The binder covered a largely nonpolar helical stretch of the target, a ricin B lectin domain-containing protein from Lamiales, together with neighbouring strands and loops. The starting design was a 63-residue minibinder that laid two helices across this surface. All structures and binding changes described here were computed, and none was checked by measurement.

Target sequence: MYCKADSTYSLSISHGKVILVRSNPSDPLQHWIKDDKYSHTVRDKDGLPSFALINKATGQALKHSIGPNHPVQLVEYNPNTLDQSILWAEKELGDGYRAVRMVNNIRLNFDALHGERHHGGVHDGTTVVLGEWKNGENQHWRIDFHCKIYILLLLLPEAVRFAGFSDNVRIISSPVPIIP

Starting binder sequence: QSEPEFLAQAAREVKAFAERAKARYDEFARQNPDPRAQQRLRNRLGLEIIREMERLFEEYERQ

Folding the sequences together gives this model.
């Protein structure tokens, strides 16, 4: 999962913090599980379905920040409890990227802090916060799914259901960093 | 090995792995009534199942 500002940095966890790091498709800290278990029960004000984002390495869910320009937080994922503070919605932006926003406040969007080009762009250690919409490339996000693992998830719904994920759970990978 | 043959074999292996994980969970739940401890184990085992799927794909792709 990465923003349009620079695809060579991906969403990860370091020392309990949600940050961007140099993309490494083999690093499970850069892999996320998209779980839409509550998508029919919880929708944003525009009717878009909700989802949770769970780190594959740590099992922690992304939690809403305490306010604008504060870091996205981490919490133990409990699939048996409806907790809106770990639910997000996404909106297609028409450029192949999406805005990722709080399901219960779509004004607050994933924002790579100070990741605008005139501030030097994104880098290793860039904090991911929630920000009001400025249409910056640091607010445009891309989710690349691991297609082959998805096929096994579809073939084994009982195993997925045991884990507490939805039958339509998806795994998000980081891109291969390609530098000319 | 063809991709359909791999997927059939991988599905059988992951199913068996998940059944063993469920058995471990059921044994733990019988001995430990704390619902939070039960849920933490279930989440861990769910992640192990996903990692096993990924391991099998990585092994197949190295061929």
């Amino acid at each position: 999962m990465y923003c349009k500002a620079d695809s060579t940095y991906s969403l990860s966890i370091s020392h309990g913090k949600v940050i961007l790091v140099r993309s490494n498709p083999s690093d499970p800290l850069q892999h996320w599980i998209k779980d839409d278990k509550y998508s029919h029960t919880v929708r944003d004000k525009d009717g878009l379905p909700s989802f949770a984002l769970i780190n594959k390495a740590t099992g922690q869910a992304l939690k809403h920040s305490i306010g604008p320009n504060h870091p996205v937080q981490l919490v133990e994922y409990n699939p048996n409890t409806l907790d809106q503070s770990i639910l997000w919605a996404e909106k297609e932006l028409g450029d192949g990227y999406r805005a990722v926003r709080m399901v219960n406040n779509i004004r607050l969007n994933f924002d790579a802090l100070h990741g605008e080009r005139h501030h030097g762009g994104v880098h290793d250690g860039t904090t991911v916060v929630l920000g009001e919409w400025k249409n910056g490339e640091n607010q445009h996000w891309r989710i690349d799914f691991h297609c082959k693992i998805y096929i096994l998830l579809l073939l084994l719904p009982e195993a997925v259901r045991f884990a507490g994920f939805s039958d339509n759970v998806r795994i998000i990978s980081s891109p291969v960093p390609i530098i000319p | 090995q063809s991709e359909p043959e791999f997927l059939a074999q991988a599905a059988r292996e992951v199913k068996a792995f998940a059944e063993r994980a469920k058995a471990r969970y059921d044994e733990f739940a019988r001995q430990n009534p704390d619902p939070r401890a039960q849920q933490r184990l279930r989440n861990r085992l769910g992640l192990e199942i996903i990692r096993e799927m990924e391991r099998l794909f990585e092994e197949y792709e190295r061929q």

## Candidate 1: Arg42 to Phe

Grafting Arg42 to Phe onto the starting design was predicted to loosen its grip on the target. In the binder's second helix, Arg42 had rested against target Phe162 and hydrogen-bonded to its backbone. The variant could not be placed reliably, perhaps because a phenyl ring cannot supply that bond.

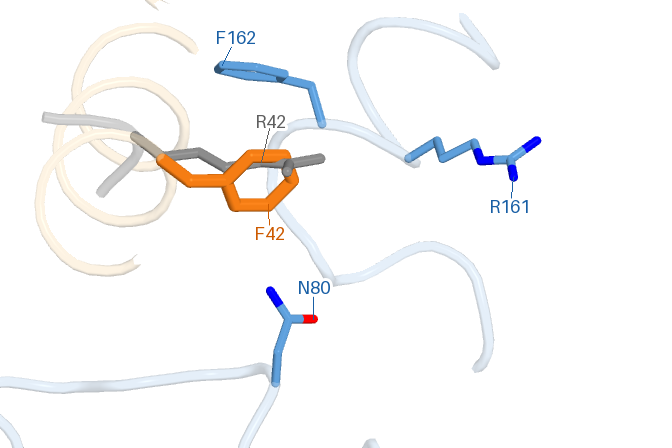
Arg42 to Phe near target Asn80, Arg161 and Phe162, with the old side chain gray, the new one orange and target residues blue. Only one of the repeated predictions is pictured each time, with dashes for its possible hydrogen bonds; the description keeps to bonds found in a majority of the models.

## Candidate 2: Ile50 to Tyr

The Ile50 to Tyr variant underperformed the parent sequence in predicted binding. Ile50, in the second helix, had nestled among target Ile33, Lys56, Phe165 and Ile171. No dependable binding geometry emerged with tyrosine, whose length and hydroxyl may suit this mostly nonpolar pocket poorly.

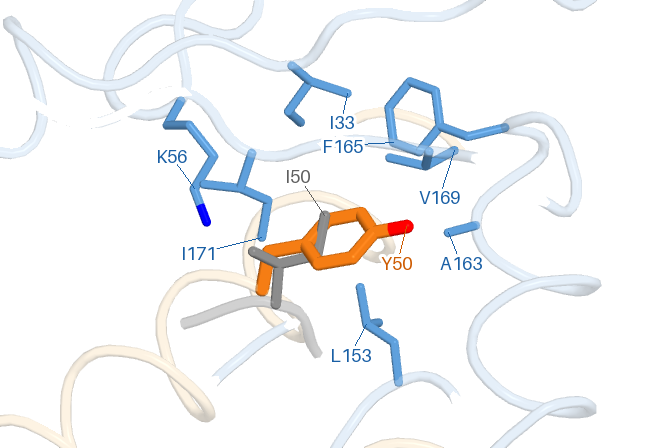
Ile50 to Tyr among target Ile33, Lys56, Phe165 and Ile171.

## Candidate 3: Leu47 to Tyr

The computed outcome of Leu47 to Tyr was a loss of binding. This second-helix leucine had only grazed target Ile33, Lys56, Thr58 and Gly59. The variant's placement was uncertain, and such light contacts did not explain the loss.

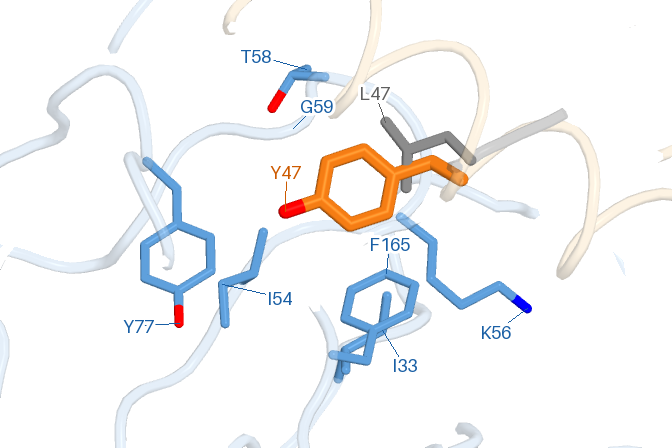
Leu47 to Tyr beside target Ile33, Lys56, Thr58 and Gly59.

## Candidate 4: Phe57 to Asp

After Phe57 to Asp, the binder was expected to bind more loosely. Late in the second helix, Phe57 had lain against target Lys148, Ile149 and Leu152. The variant yielded no trustworthy complex. Despite the nearby lysine, a carboxylate was probably costly to bury against these hydrocarbon surfaces.

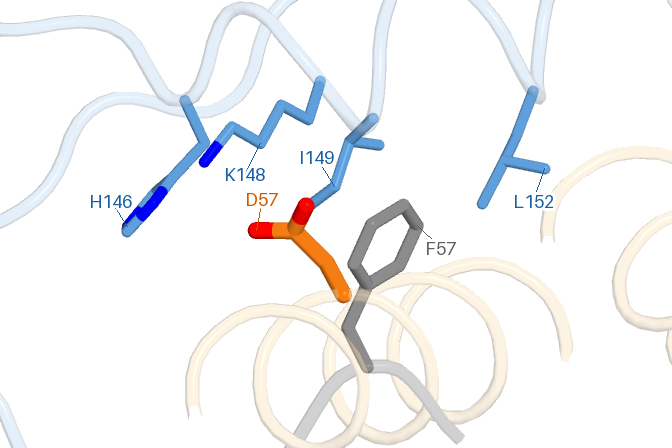
Phe57 to Asp near target Lys148, Ile149 and Leu152.

## Candidate 5: Ile49 to Val

Introducing Ile49 to Val weakened the modelled grip on the target. Ile49 had reached from the second helix to target Phe162. Valine, one carbon smaller, may have covered that ring less well, although the complex was too uncertain to show this.

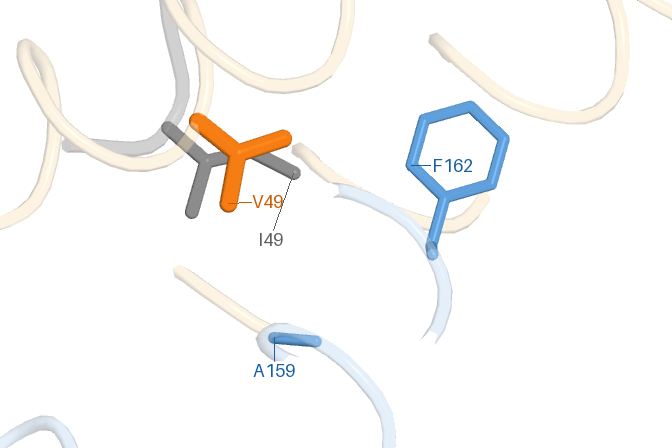
Ile49 to Val beside target Ala159 and Phe162.

## Candidate 6: Leu47 to Gln

Predicted binding of the Leu47 to Gln variant fell below that of the parent sequence. Leucine had skimmed the target around Ile33 and Lys56, whereas glutamine gave no well-defined arrangement. Both replacements at this position added a polar group, suggesting a preference for an aliphatic side chain.

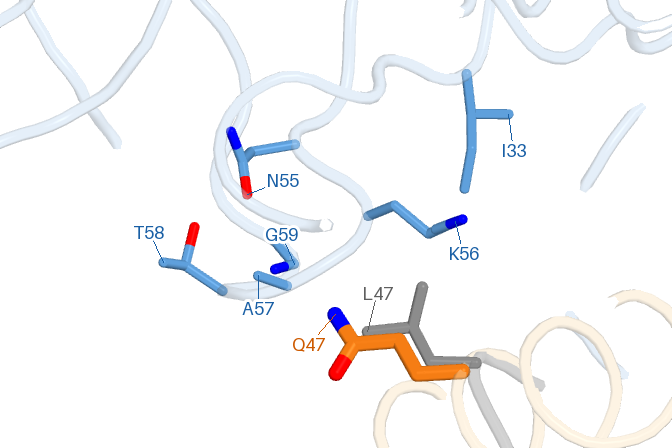
Leu47 to Gln, laid onto the parent's pose, near target Ile33, Lys56, Thr58 and Gly59.

## Candidate 7: Phe57 to Gln

Phe57 to Gln resulted in a predicted loss of binding. The ring that had covered target Lys148, Ile149 and Leu152 was gone, and the binder's position could not be established. Because neutral glutamine lost ground as aspartate had, polarity seemed a likelier cause than charge alone.

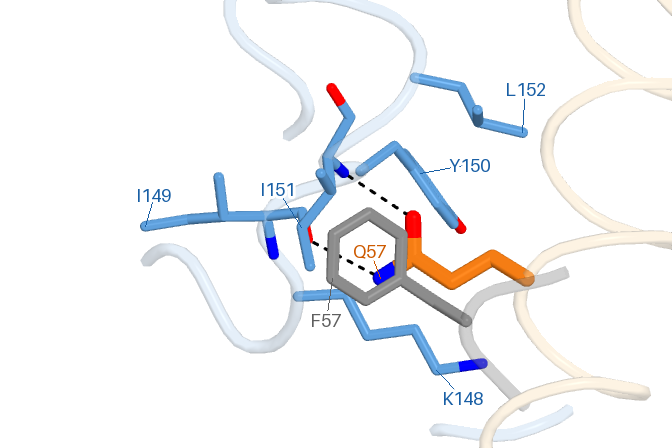
Phe57 to Gln near target Lys148, Ile149 and Leu152.

## Candidate 8: Leu7 to Phe

After Leu7 to Phe, the binder was predicted to bind more tightly. Both side chains extended from the first helix onto target Ile151 and Leu152, and the broader ring plausibly covered this hydrophobic pair better. Binder Met53 also gained contact with target Ile149, while binder Arg51 lost its hydrogen bonds to the backbone of target Lys56 and Ala57. This candidate became the parent sequence.

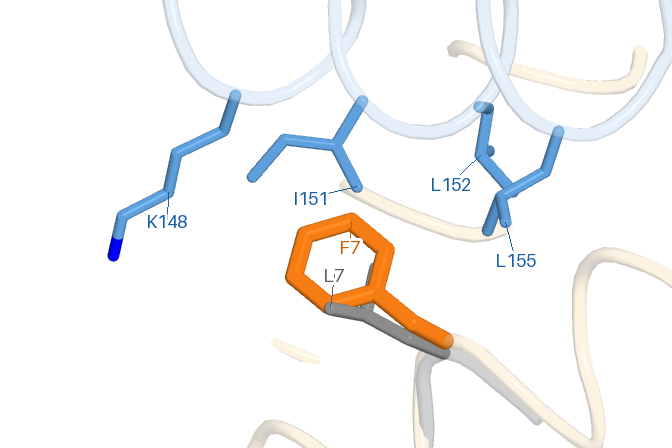
Leu7 to Phe beside target Lys148, Ile151, Leu152 and Leu155.

## Candidate 9: Phe57 to Val

Grafting Phe57 to Val onto the new parent sequence improved its computed grip. Valine kept contact with target Lys148 but gave up Ile149 and Leu152. Binder Tyr60 now met Lys148, and binder Met53 drew away from Ile149. These contacts did not readily explain the gain. Unlike aspartate and glutamine, which were tried before Phe7 was present, valine kept the position nonpolar, which may have mattered more than size. The edit was carried forward.

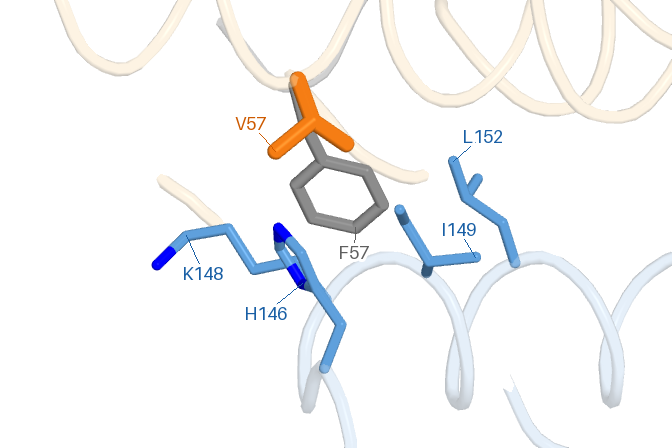
Phe57 to Val near target Lys148, Ile149 and Leu152.

## Candidate 10: Met53 to Ala

The Met53 to Ala variant far outperformed the parent sequence in predicted binding. Methionine had pressed from the second helix against target Leu152 and Leu153, which alanine only brushed. New contacts joined binder Ala18 to target Ala159 and binder Ile50 to target Leu153, while binder Glu61 traded its salt bridge with target Lys148 for packing against it. Removing the long side chain may have let both helices settle closer to the target. Ala53 was retained alongside Phe7 and Val57.

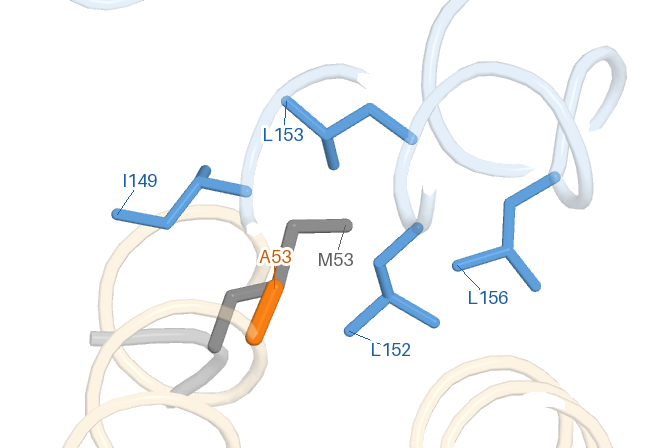
Met53 to Ala facing target Ile149, Leu152, Leu153 and Leu156.

## Candidate 11: Ala11 to Leu

The modelled outcome of Ala11 to Leu was a large loss of binding. In the first helix, alanine had touched target Leu155, and leucine reached Leu152 and Leu156 as well. Binder Glu61 regained its salt bridge with target Lys148, but binder Ile50 lost target Leu153. Although chemically matched to its neighbours, leucine may have wedged the surfaces apart.

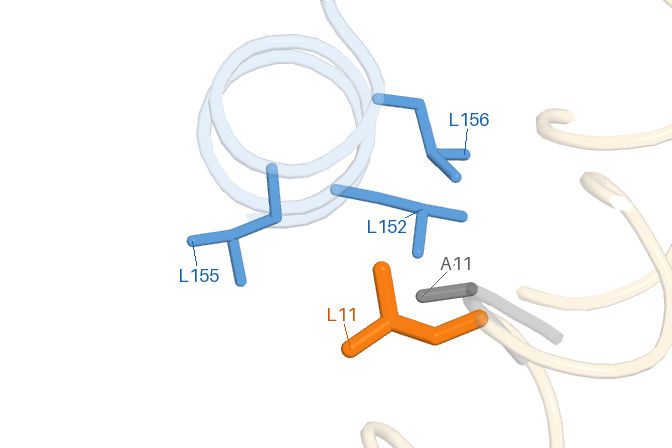
Ala11 to Leu facing target Leu152, Leu155 and Leu156.

## Candidate 12: Tyr25 to Glu

With Tyr25 to Glu, the binder was expected to bind more loosely. Either residue reached target Phe162 from the first helix, but a charged side chain was presumably a poorer partner for that ring than an aromatic one. The return of binder Arg51's hydrogen bonds to the backbone of target Lys56 and Ala57 did not compensate.

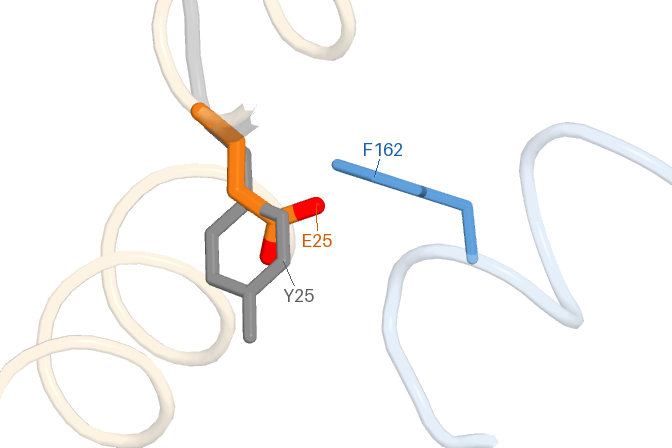
Tyr25 to Glu beside target Phe162.

## Candidate 13: Ala18 to Ser

Adding Ala18 to Ser left the predicted grip essentially unchanged. Serine preserved the first helix's contact with target Ala159, probably because it is nearly as small as alanine. Binder Arg51 formed a hydrogen bond to the backbone of target Lys56 without evident benefit, and the edit was not kept.

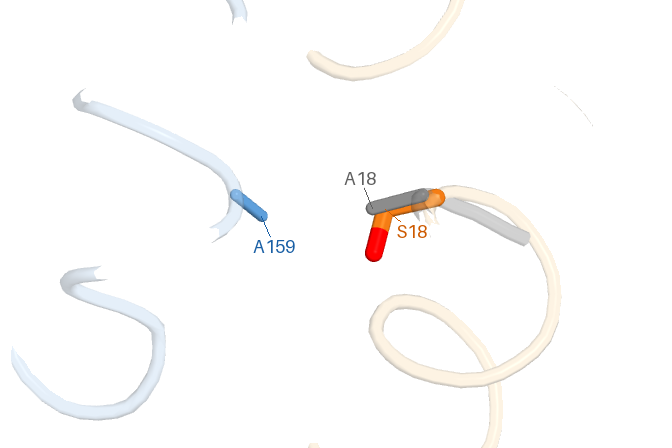
Ala18 to Ser beside target Ala159.

## Candidate 14: Gly46 to His

The Gly46 to His variant fell far short of the parent sequence in computed binding. Glycine, in the second helix, had made only glancing contact with target Ala163. No credible complex was obtained with histidine, suggesting that the helix passed too close to the target to admit a ring.

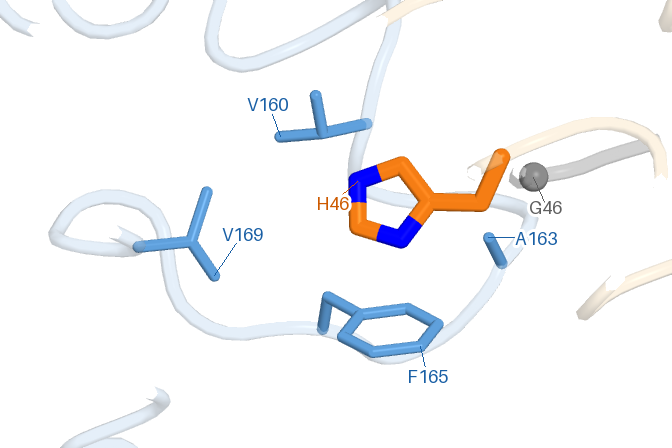
Gly46 to His near target Val160, Ala163, Phe165 and Val169.

## Candidate 15: Glu58 to Asp

Glu58 to Asp produced no real change in predicted binding. This second-helix glutamate had no consistent target partner, and aspartate only grazed target His146, as might be expected of a peripheral position. Binder Arg51 regained both hydrogen bonds to the target backbone and binder Glu61 its salt bridge with target Lys148, but the parent sequence was not displaced.

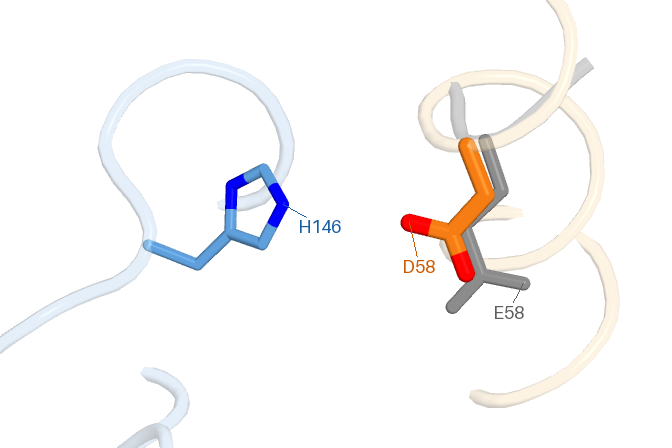
Glu58 to Asp near target His146.

## Final design and target preferences

The best design was candidate 10, which combined Leu7 to Phe, Phe57 to Val and Met53 to Ala. Its interface was modelled with confidence, and its predicted binding far exceeded that of the starting design.

Final binder sequence: QSEPEFFAQAAREVKAFAERAKARYDEFARQNPDPRAQQRLRNRLGLEIIREAERLVEEYERQ

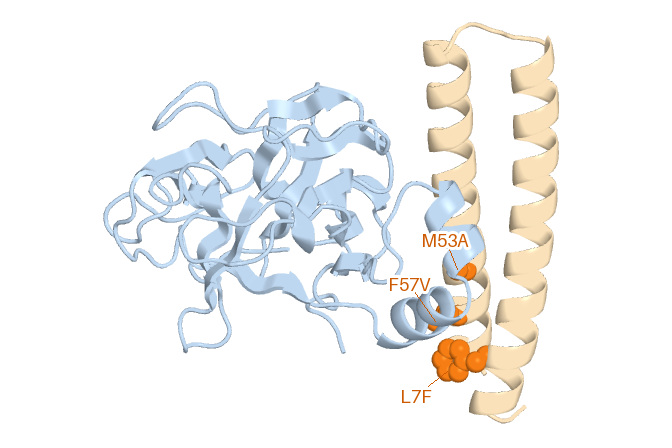
The final complex, with the target pale blue, the binder pale orange and side chains that differ from the start shown as orange spheres.

The predictions favored close, nonpolar packing along the target's helical stretch. On the binder, this meant phenylalanine at position 7 over target Ile151 and Leu152, a compact hydrophobic residue at 57 against target Lys148 and Ile149, and very small residues at 11, 46 and 53. Target Phe162 was best served by binder Tyr25, Ile49 and the hydrogen-bonding Arg42. Aliphatic residues were preferred at binder positions 47 and 50, with Leu47 against target Lys56 and Ile50 against target Leu153, Phe165 and Ile171.

Binder Gln39, Asn43 and Glu54 supplied polar links to target Asn80, the Tyr77 backbone and Lys56, respectively, although their importance went untested. Serine at binder position 18 and aspartate at 58 were tolerated. The predictions argued against bulk where the helices approached the target closely, against polar replacements at 47 and 57, and against judging an edit by its added contacts, since recovered hydrogen bonds and salt bridges repeatedly came without any gain in computed binding.